# An antibody Fv against a Bacillota HTH marR-type domain-containing protein

The target was an HTH marR-type domain-containing protein from Bacillota.

Target sequence: MHYLETGQYTYLAGEINALYHEVAVKMGISDSVQNILYVLCEKGGQCLQSEISKLTGISRQTINSAIRKLEKEEIVYLEQGKGRNTILCLTEKGKKFSAEKIMPLHEIENKIWNEWTAEEQQQYLTLTKKYRDGLKKYLEAML

Starting Fv, with heavy (HC) and light (LC) chains each numbered sequentially: VH: EVQLVESGGGLVQPGGSLRLSCAASEFTFSNYWMSWVRQAPGKGLEWVSVIGFKGFTLYADSVKGRFTISRDNSKNTLYLQMNSLRAEDTGVYYCARIDYASFGYWGQGTLVTVSS VL: DIQMTQSPSSLSASVGDRVTITCQASQDIFISLNWYQQKPGKAPKLLIFDISNLFTGVPSRFSASGSGTDFTFTISSLQPEDIATYYCHQSYSLPWTFGQGTRLEIK

The structures were modelled, and every effect on binding is a prediction rather than a measurement.

## The heavy-chain loops and their neighbours

The first candidate was HC I98H, in CDR-H3, where the isoleucine lay against target M103. For this variant, the predicted strength of binding grew, and it became the reference. Histidine kept the same partner, so the contacts did not explain the gain.

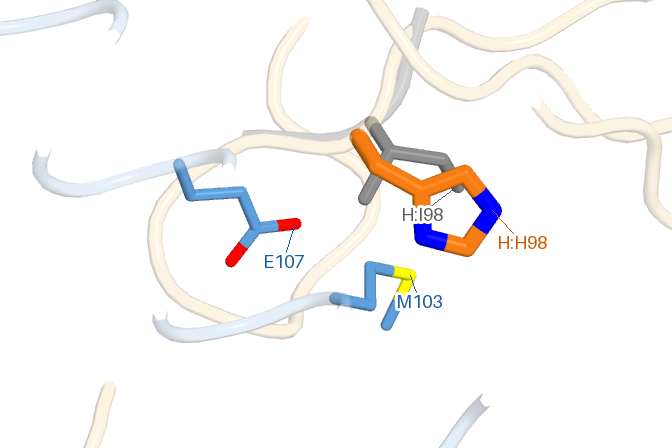
HC I98H beside target M103 and E107, with the old side chain in gray, the new one in orange and target residues in blue. Here and below, any dashes link polar atoms that lie close in one sampled model; the text counts only contacts that most of the models share.

HC F53T replaced a CDR-H2 ring that rested on target E42 and H106. The calculations suggested essentially unchanged binding, and the reference kept F53. Threonine only grazed E42, which implied that the ring had contributed little in this polar spot.

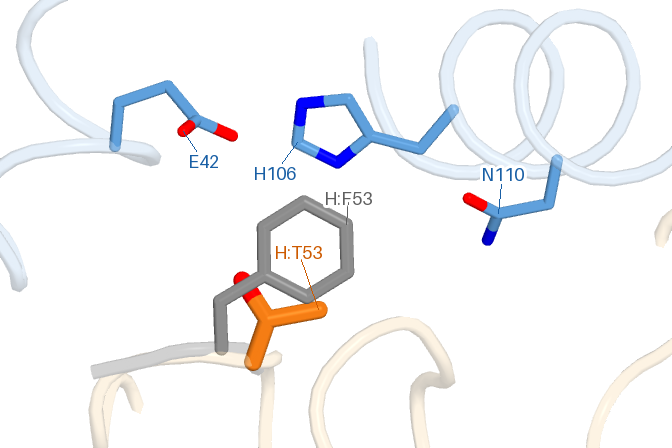
HC F53T with target E42, H106 and N110.

The next candidate combined HC Y32A in CDR-H1 with LC L94F in CDR-L3. The tyrosine hydrogen-bonded to target N114, while the leucine lay on target K96 and bonded through its backbone to target E100. In a word, the prediction was worse, and neither change was kept. HC A32 made no lasting contact, whereas LC F94 held the leucine's contacts and added target A99. Losing the N114 bond was a plausible cause, although the changes were not tested separately.

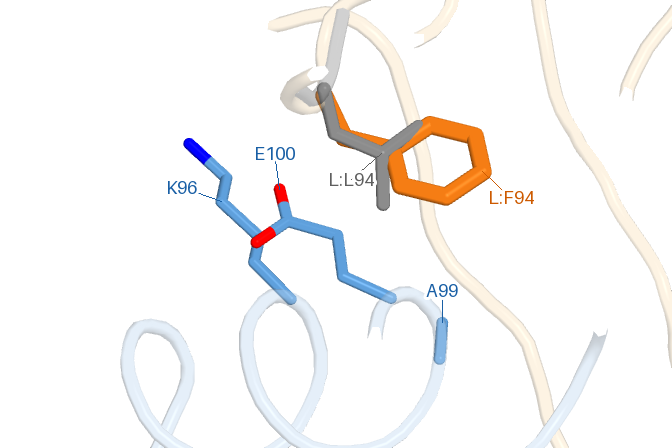
LC L94F with target K96, A99 and E100.

HC F56H came paired with HC Y100F. F56, in CDR-H2, covered target C41, G44, L90, K95 and A99. Y100, in CDR-H3, lay against and hydrogen-bonded to target K111, and its backbone bonded to target E107. With this pair, the modelled association deteriorated sharply, and both were dropped. No reliable bound arrangement emerged. A polar ring on a largely nonpolar patch could have been responsible, as could the missing tyrosine hydroxyl.

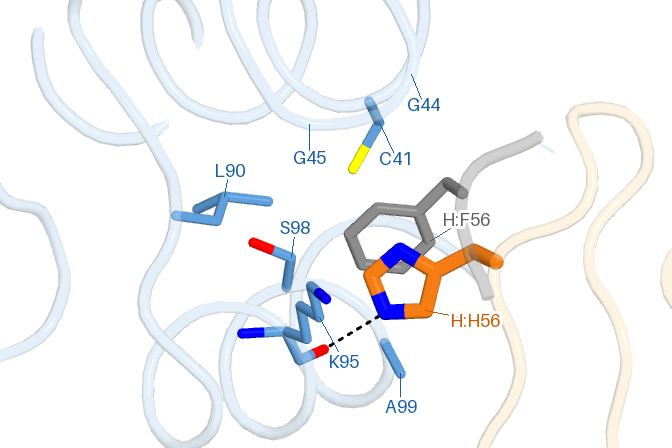
HC F56H with target C41, G44, L90, K95 and A99.

## CDR-H2 and the surface around target C41 and E42

HC F56L exchanged the same ring, spread between target C41 and A99, for a smaller aliphatic side chain. After this change, the binder showed a predicted gain in affinity, and it became the reference. Leucine's only steady partner in this model was target K95. Since its contacts had dwindled, I suspect it simply fitted the space more comfortably than the rigid ring.

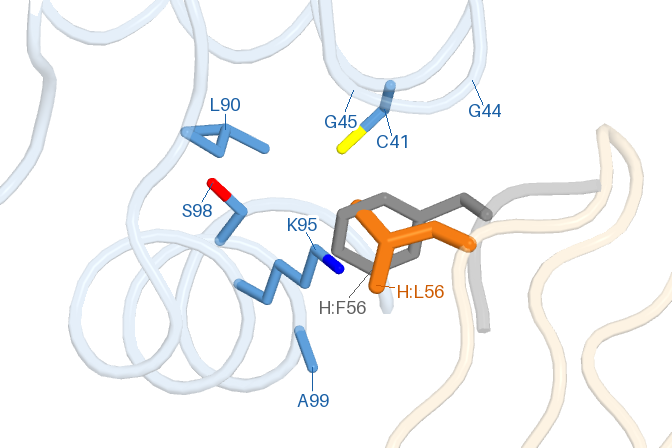
HC F56L with target C41, G44, L90, K95 and A99.

HC F53R revisited the phenylalanine lying on target E42 and H106. The model marked it as probably a better binder, and it was carried forward. Arginine formed a salt bridge with E42, hydrogen-bonded to target Y38 and H106, and still leaned on H106. HC W33 also picked up target C41. A long, positive side chain apparently used polar partners that neither phenylalanine nor the short threonine could exploit.

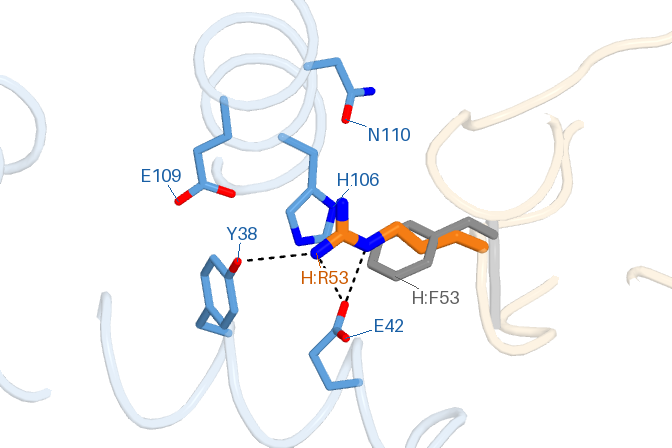
HC F53R with target Y38, E42 and H106.

## Around the target helix from E92 to E100

LC S93G removed a CDR-L3 side chain that, in the reference, only brushed target E100. The predicted strength of binding persisted, and serine stayed. Glycine was just as marginal a contact, and the backbone bond from LC L94 to target K96 disappeared at no evident cost. The serine seemed to carry little weight here.

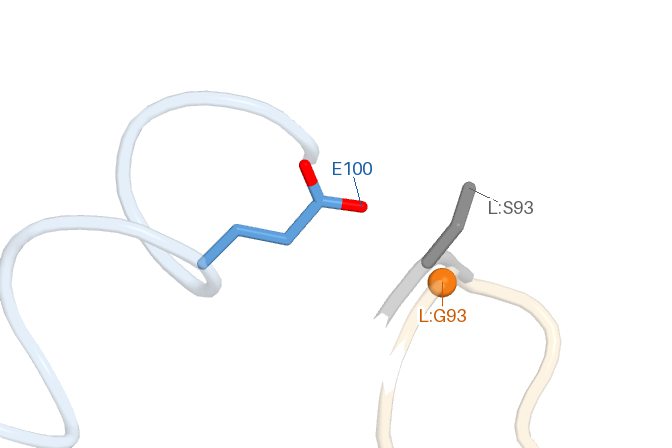
LC S93G with target E100.

HC W33V shrank the CDR-H1 tryptophan that spanned target C41, A99, M103 and H106 and hydrogen-bonded to H106. The calculations suggested much poorer binding, and W33 was retained. The valine variant could not be placed on the target with confidence. Valine has neither the indole's broad face nor its NH donor, so this single change probably removed a central anchor.

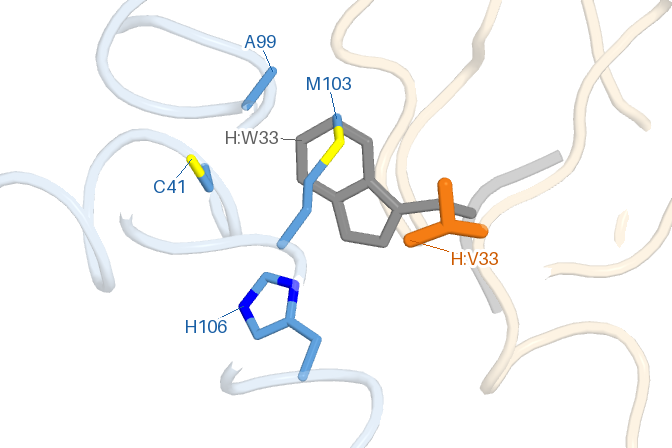
HC W33V with target C41, A99, M103 and H106.

HC L58Q altered a CDR-H2 leucine that lay along target K95 and K96. My one-word summary of the prediction would be neutral, and leucine remained. Glutamine kept both contacts and added a hydrogen bond to target E92, while HC R53 lost its bond to target Y38. The site evidently tolerated an uncharged polar group, perhaps because the side chain could still lie along the lysines' hydrocarbon stems.

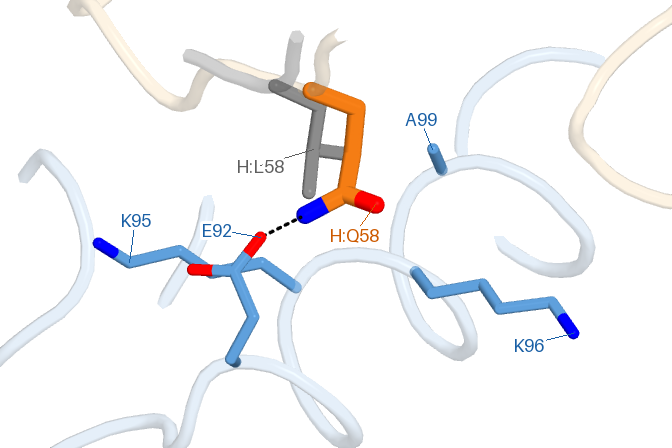
HC L58Q with target E92, K95 and K96.

HC D99T, in CDR-H3, was then combined with LC L94F. The aspartate just reached target E107, and the leucine lay on target K96, with backbone bonds to K96 and target E100. With these changes, the modelled association improved, and the pair entered the reference.

HC T99 still only skimmed E107. LC F94 kept the backbone bonds and settled against target A99, E100 and M103, and LC S93 now bonded to K96 and E100. Three heavy-chain contacts lapsed: W33 with target C41, R53 with target Y38, and the packing of Y100 on target K111. The broader ring and the removal of an acid near E107 could each have helped. The result also made HC Y32A the likelier culprit in the earlier pairing with LC L94F.

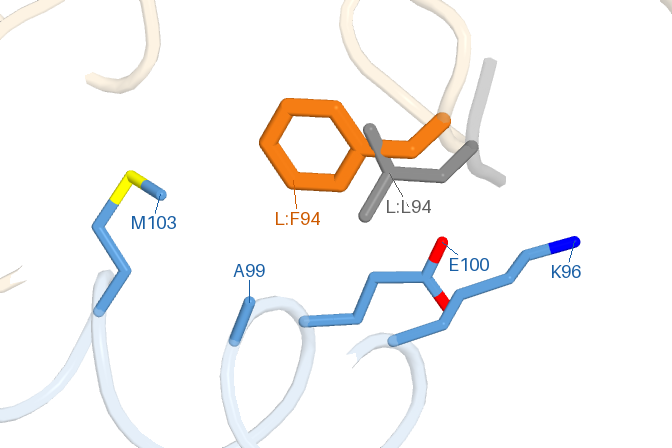
LC L94F with target K96, A99, E100 and M103.

## The patch around target G44 and G45

HC L56I moved the branch point of a leucine that by now touched target C41 and K95. The variant showed predicted parity in affinity with the reference, which kept leucine. Isoleucine held both contacts and added target G45, suggesting that either shape filled the site adequately.

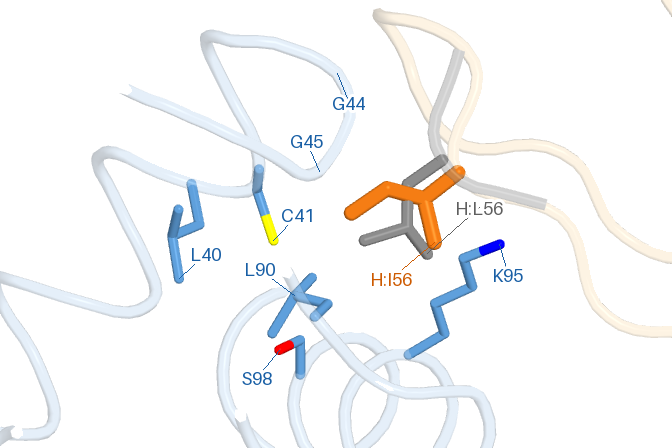
HC L56I with target C41, G45 and K95.

HC L56A cut that same leucine, against target C41 and K95, down to a methyl group. This was flagged as probably a far worse binder and was discarded. Alanine lost both partners and scarcely reached target G44. Taken with phenylalanine, leucine and isoleucine, it pointed to a preferred size: enough nonpolar bulk to fill the patch, but less than an aromatic ring.

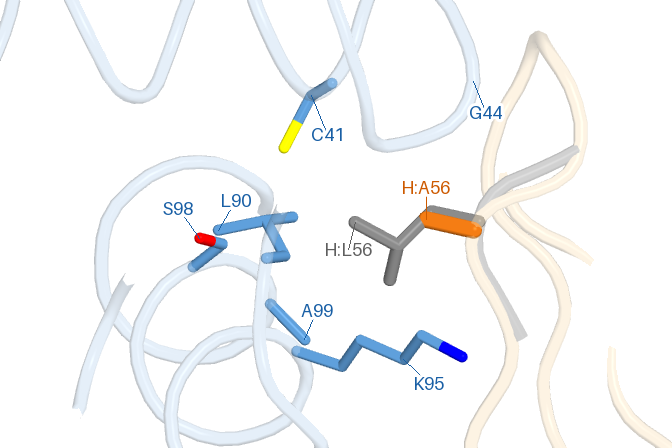
HC L56A with target C41, G44 and K95.

## CDR-H3 and the surrounding loops

One candidate brought together HC L56I, H98I, T99D and A101P, the middle two restoring starting residues. In the reference, HC L56 touched target C41 and K95, HC H98 lay on target M103, HC T99 grazed target E107, and the backbone of HC A101 bonded to E107. For this variant, the predicted strength of binding grew, and all four changes were adopted.

HC I56 contacted target C41, G44, G45 and K95, and HC I98 stayed on M103. HC D99 put a negative charge close to E107, and HC P101, lacking a backbone NH, made no steady contact. LC F94 also lost target A99. However, HC Y100 now lay across target M103, P104 and E107. Proline may have shaped the loop to seat that ring, outweighing the lost bond and the charge repulsion, but no variant isolated its effect.

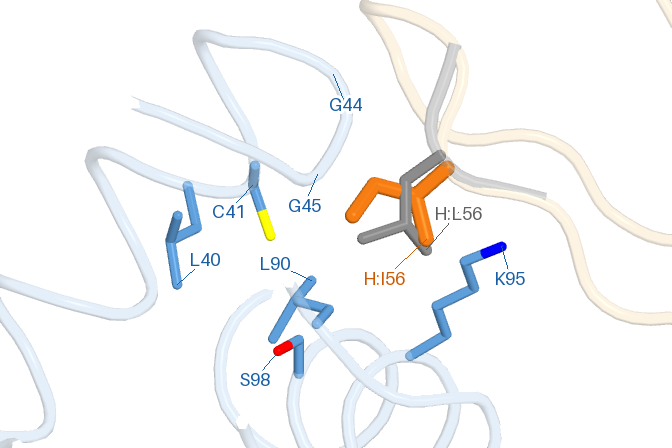
HC L56I with target C41, G44, G45 and K95.

Another candidate combined HC W33L and D99E with LC Y92G and F94W. HC W33 covered target A99, M103 and H106 and bonded to H106, while HC D99 sat near target E107. LC Y92 brushed target E100, and LC F94 lay on target K96, E100 and M103, with backbone bonds to the first two. The calculations suggested far poorer binding, and none of these changes survived. There was no trustworthy complex to inspect. Given the valine result, I would suspect the loss of HC W33 first, though the other changes could have contributed.

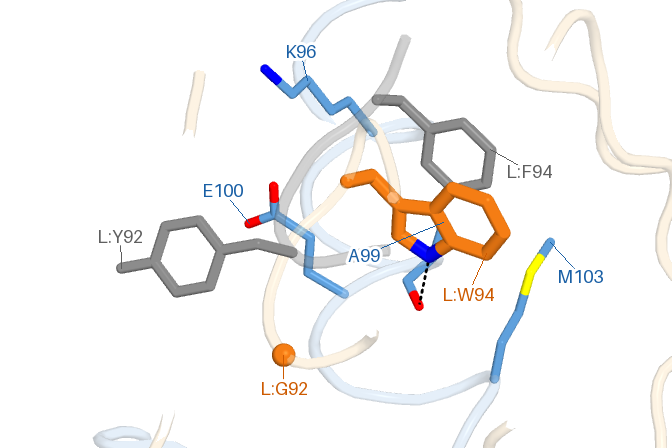
LC F94W and Y92G with target K96, A99, E100 and M103.

HC L58E introduced an acid where leucine lay along target K95 and K96. In a word, the prediction was worse, and by a wide margin, so leucine stayed. Glutamate touched K96 and hydrogen-bonded to its backbone, but lost K95 and formed no salt bridge. CDR-H3 shifted too: HC Y100 gave up its packing on target M103, P104 and E107 for target K111, while HC P101 moved against M103 and E107. Because the similarly sized glutamine had been tolerated, charge was the likely problem, possibly through repulsion from target E92.

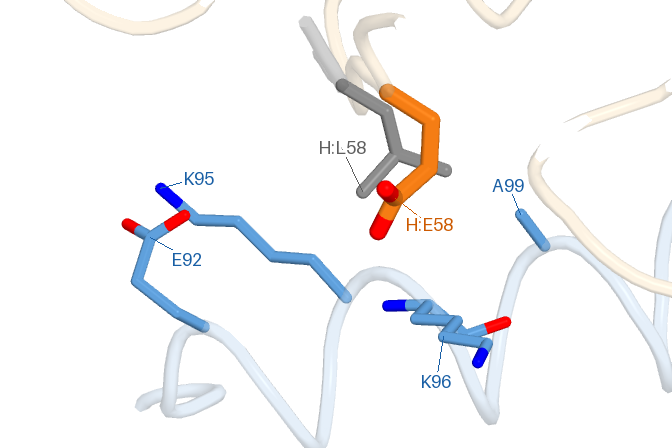
HC L58E with target E92, K95 and K96.

## What the target wants from a binder

The best design carried HC F53R, F56I and A101P with LC L94F. Its interface was modelled with confidence, and it was predicted to bind far better than the starting Fv.

Its sequence: VH: EVQLVESGGGLVQPGGSLRLSCAASEFTFSNYWMSWVRQAPGKGLEWVSVIGRKGITLYADSVKGRFTISRDNSKNTLYLQMNSLRAEDTGVYYCARIDYPSFGYWGQGTLVTVSS VL: DIQMTQSPSSLSASVGDRVTITCQASQDIFISLNWYQQKPGKAPKLLIFDISNLFTGVPSRFSASGSGTDFTFTISSLQPEDIATYYCHQSYSFPWTFGQGTRLEIK

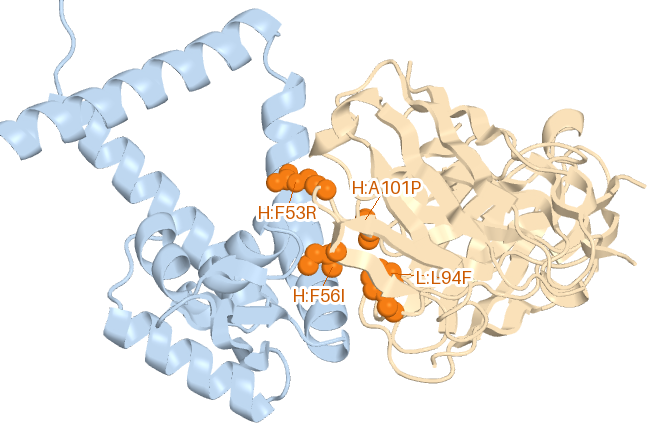
The whole final complex, with the target in pale blue, the binder in pale orange and side chains that differ from the start as orange spheres.

The predictions favored a largely nonpolar centre around target M103. HC W33 appeared essential, covering target A99 and M103 and bonding to target H106. HC I98 and Y100 and LC F94 and W96 completed that cluster, and histidine also served at HC 98. LC F94 and HC P101 were favored only in combination with other changes.

Around this centre, the models preferred arginine at HC 53 for target E42 and H106, leucine or isoleucine at HC 56 for target C41 and K95, and an uncharged side chain at HC 58 along target K95 and K96. Keeping HC Y32 for target N114 also looked prudent.

The predictions argued against shrinking HC W33, leaving only alanine at HC 56, placing glutamate at HC 58, or combining HC F56H with Y100F. They rewarded side chains of suitable size and charge more consistently than they rewarded added contacts.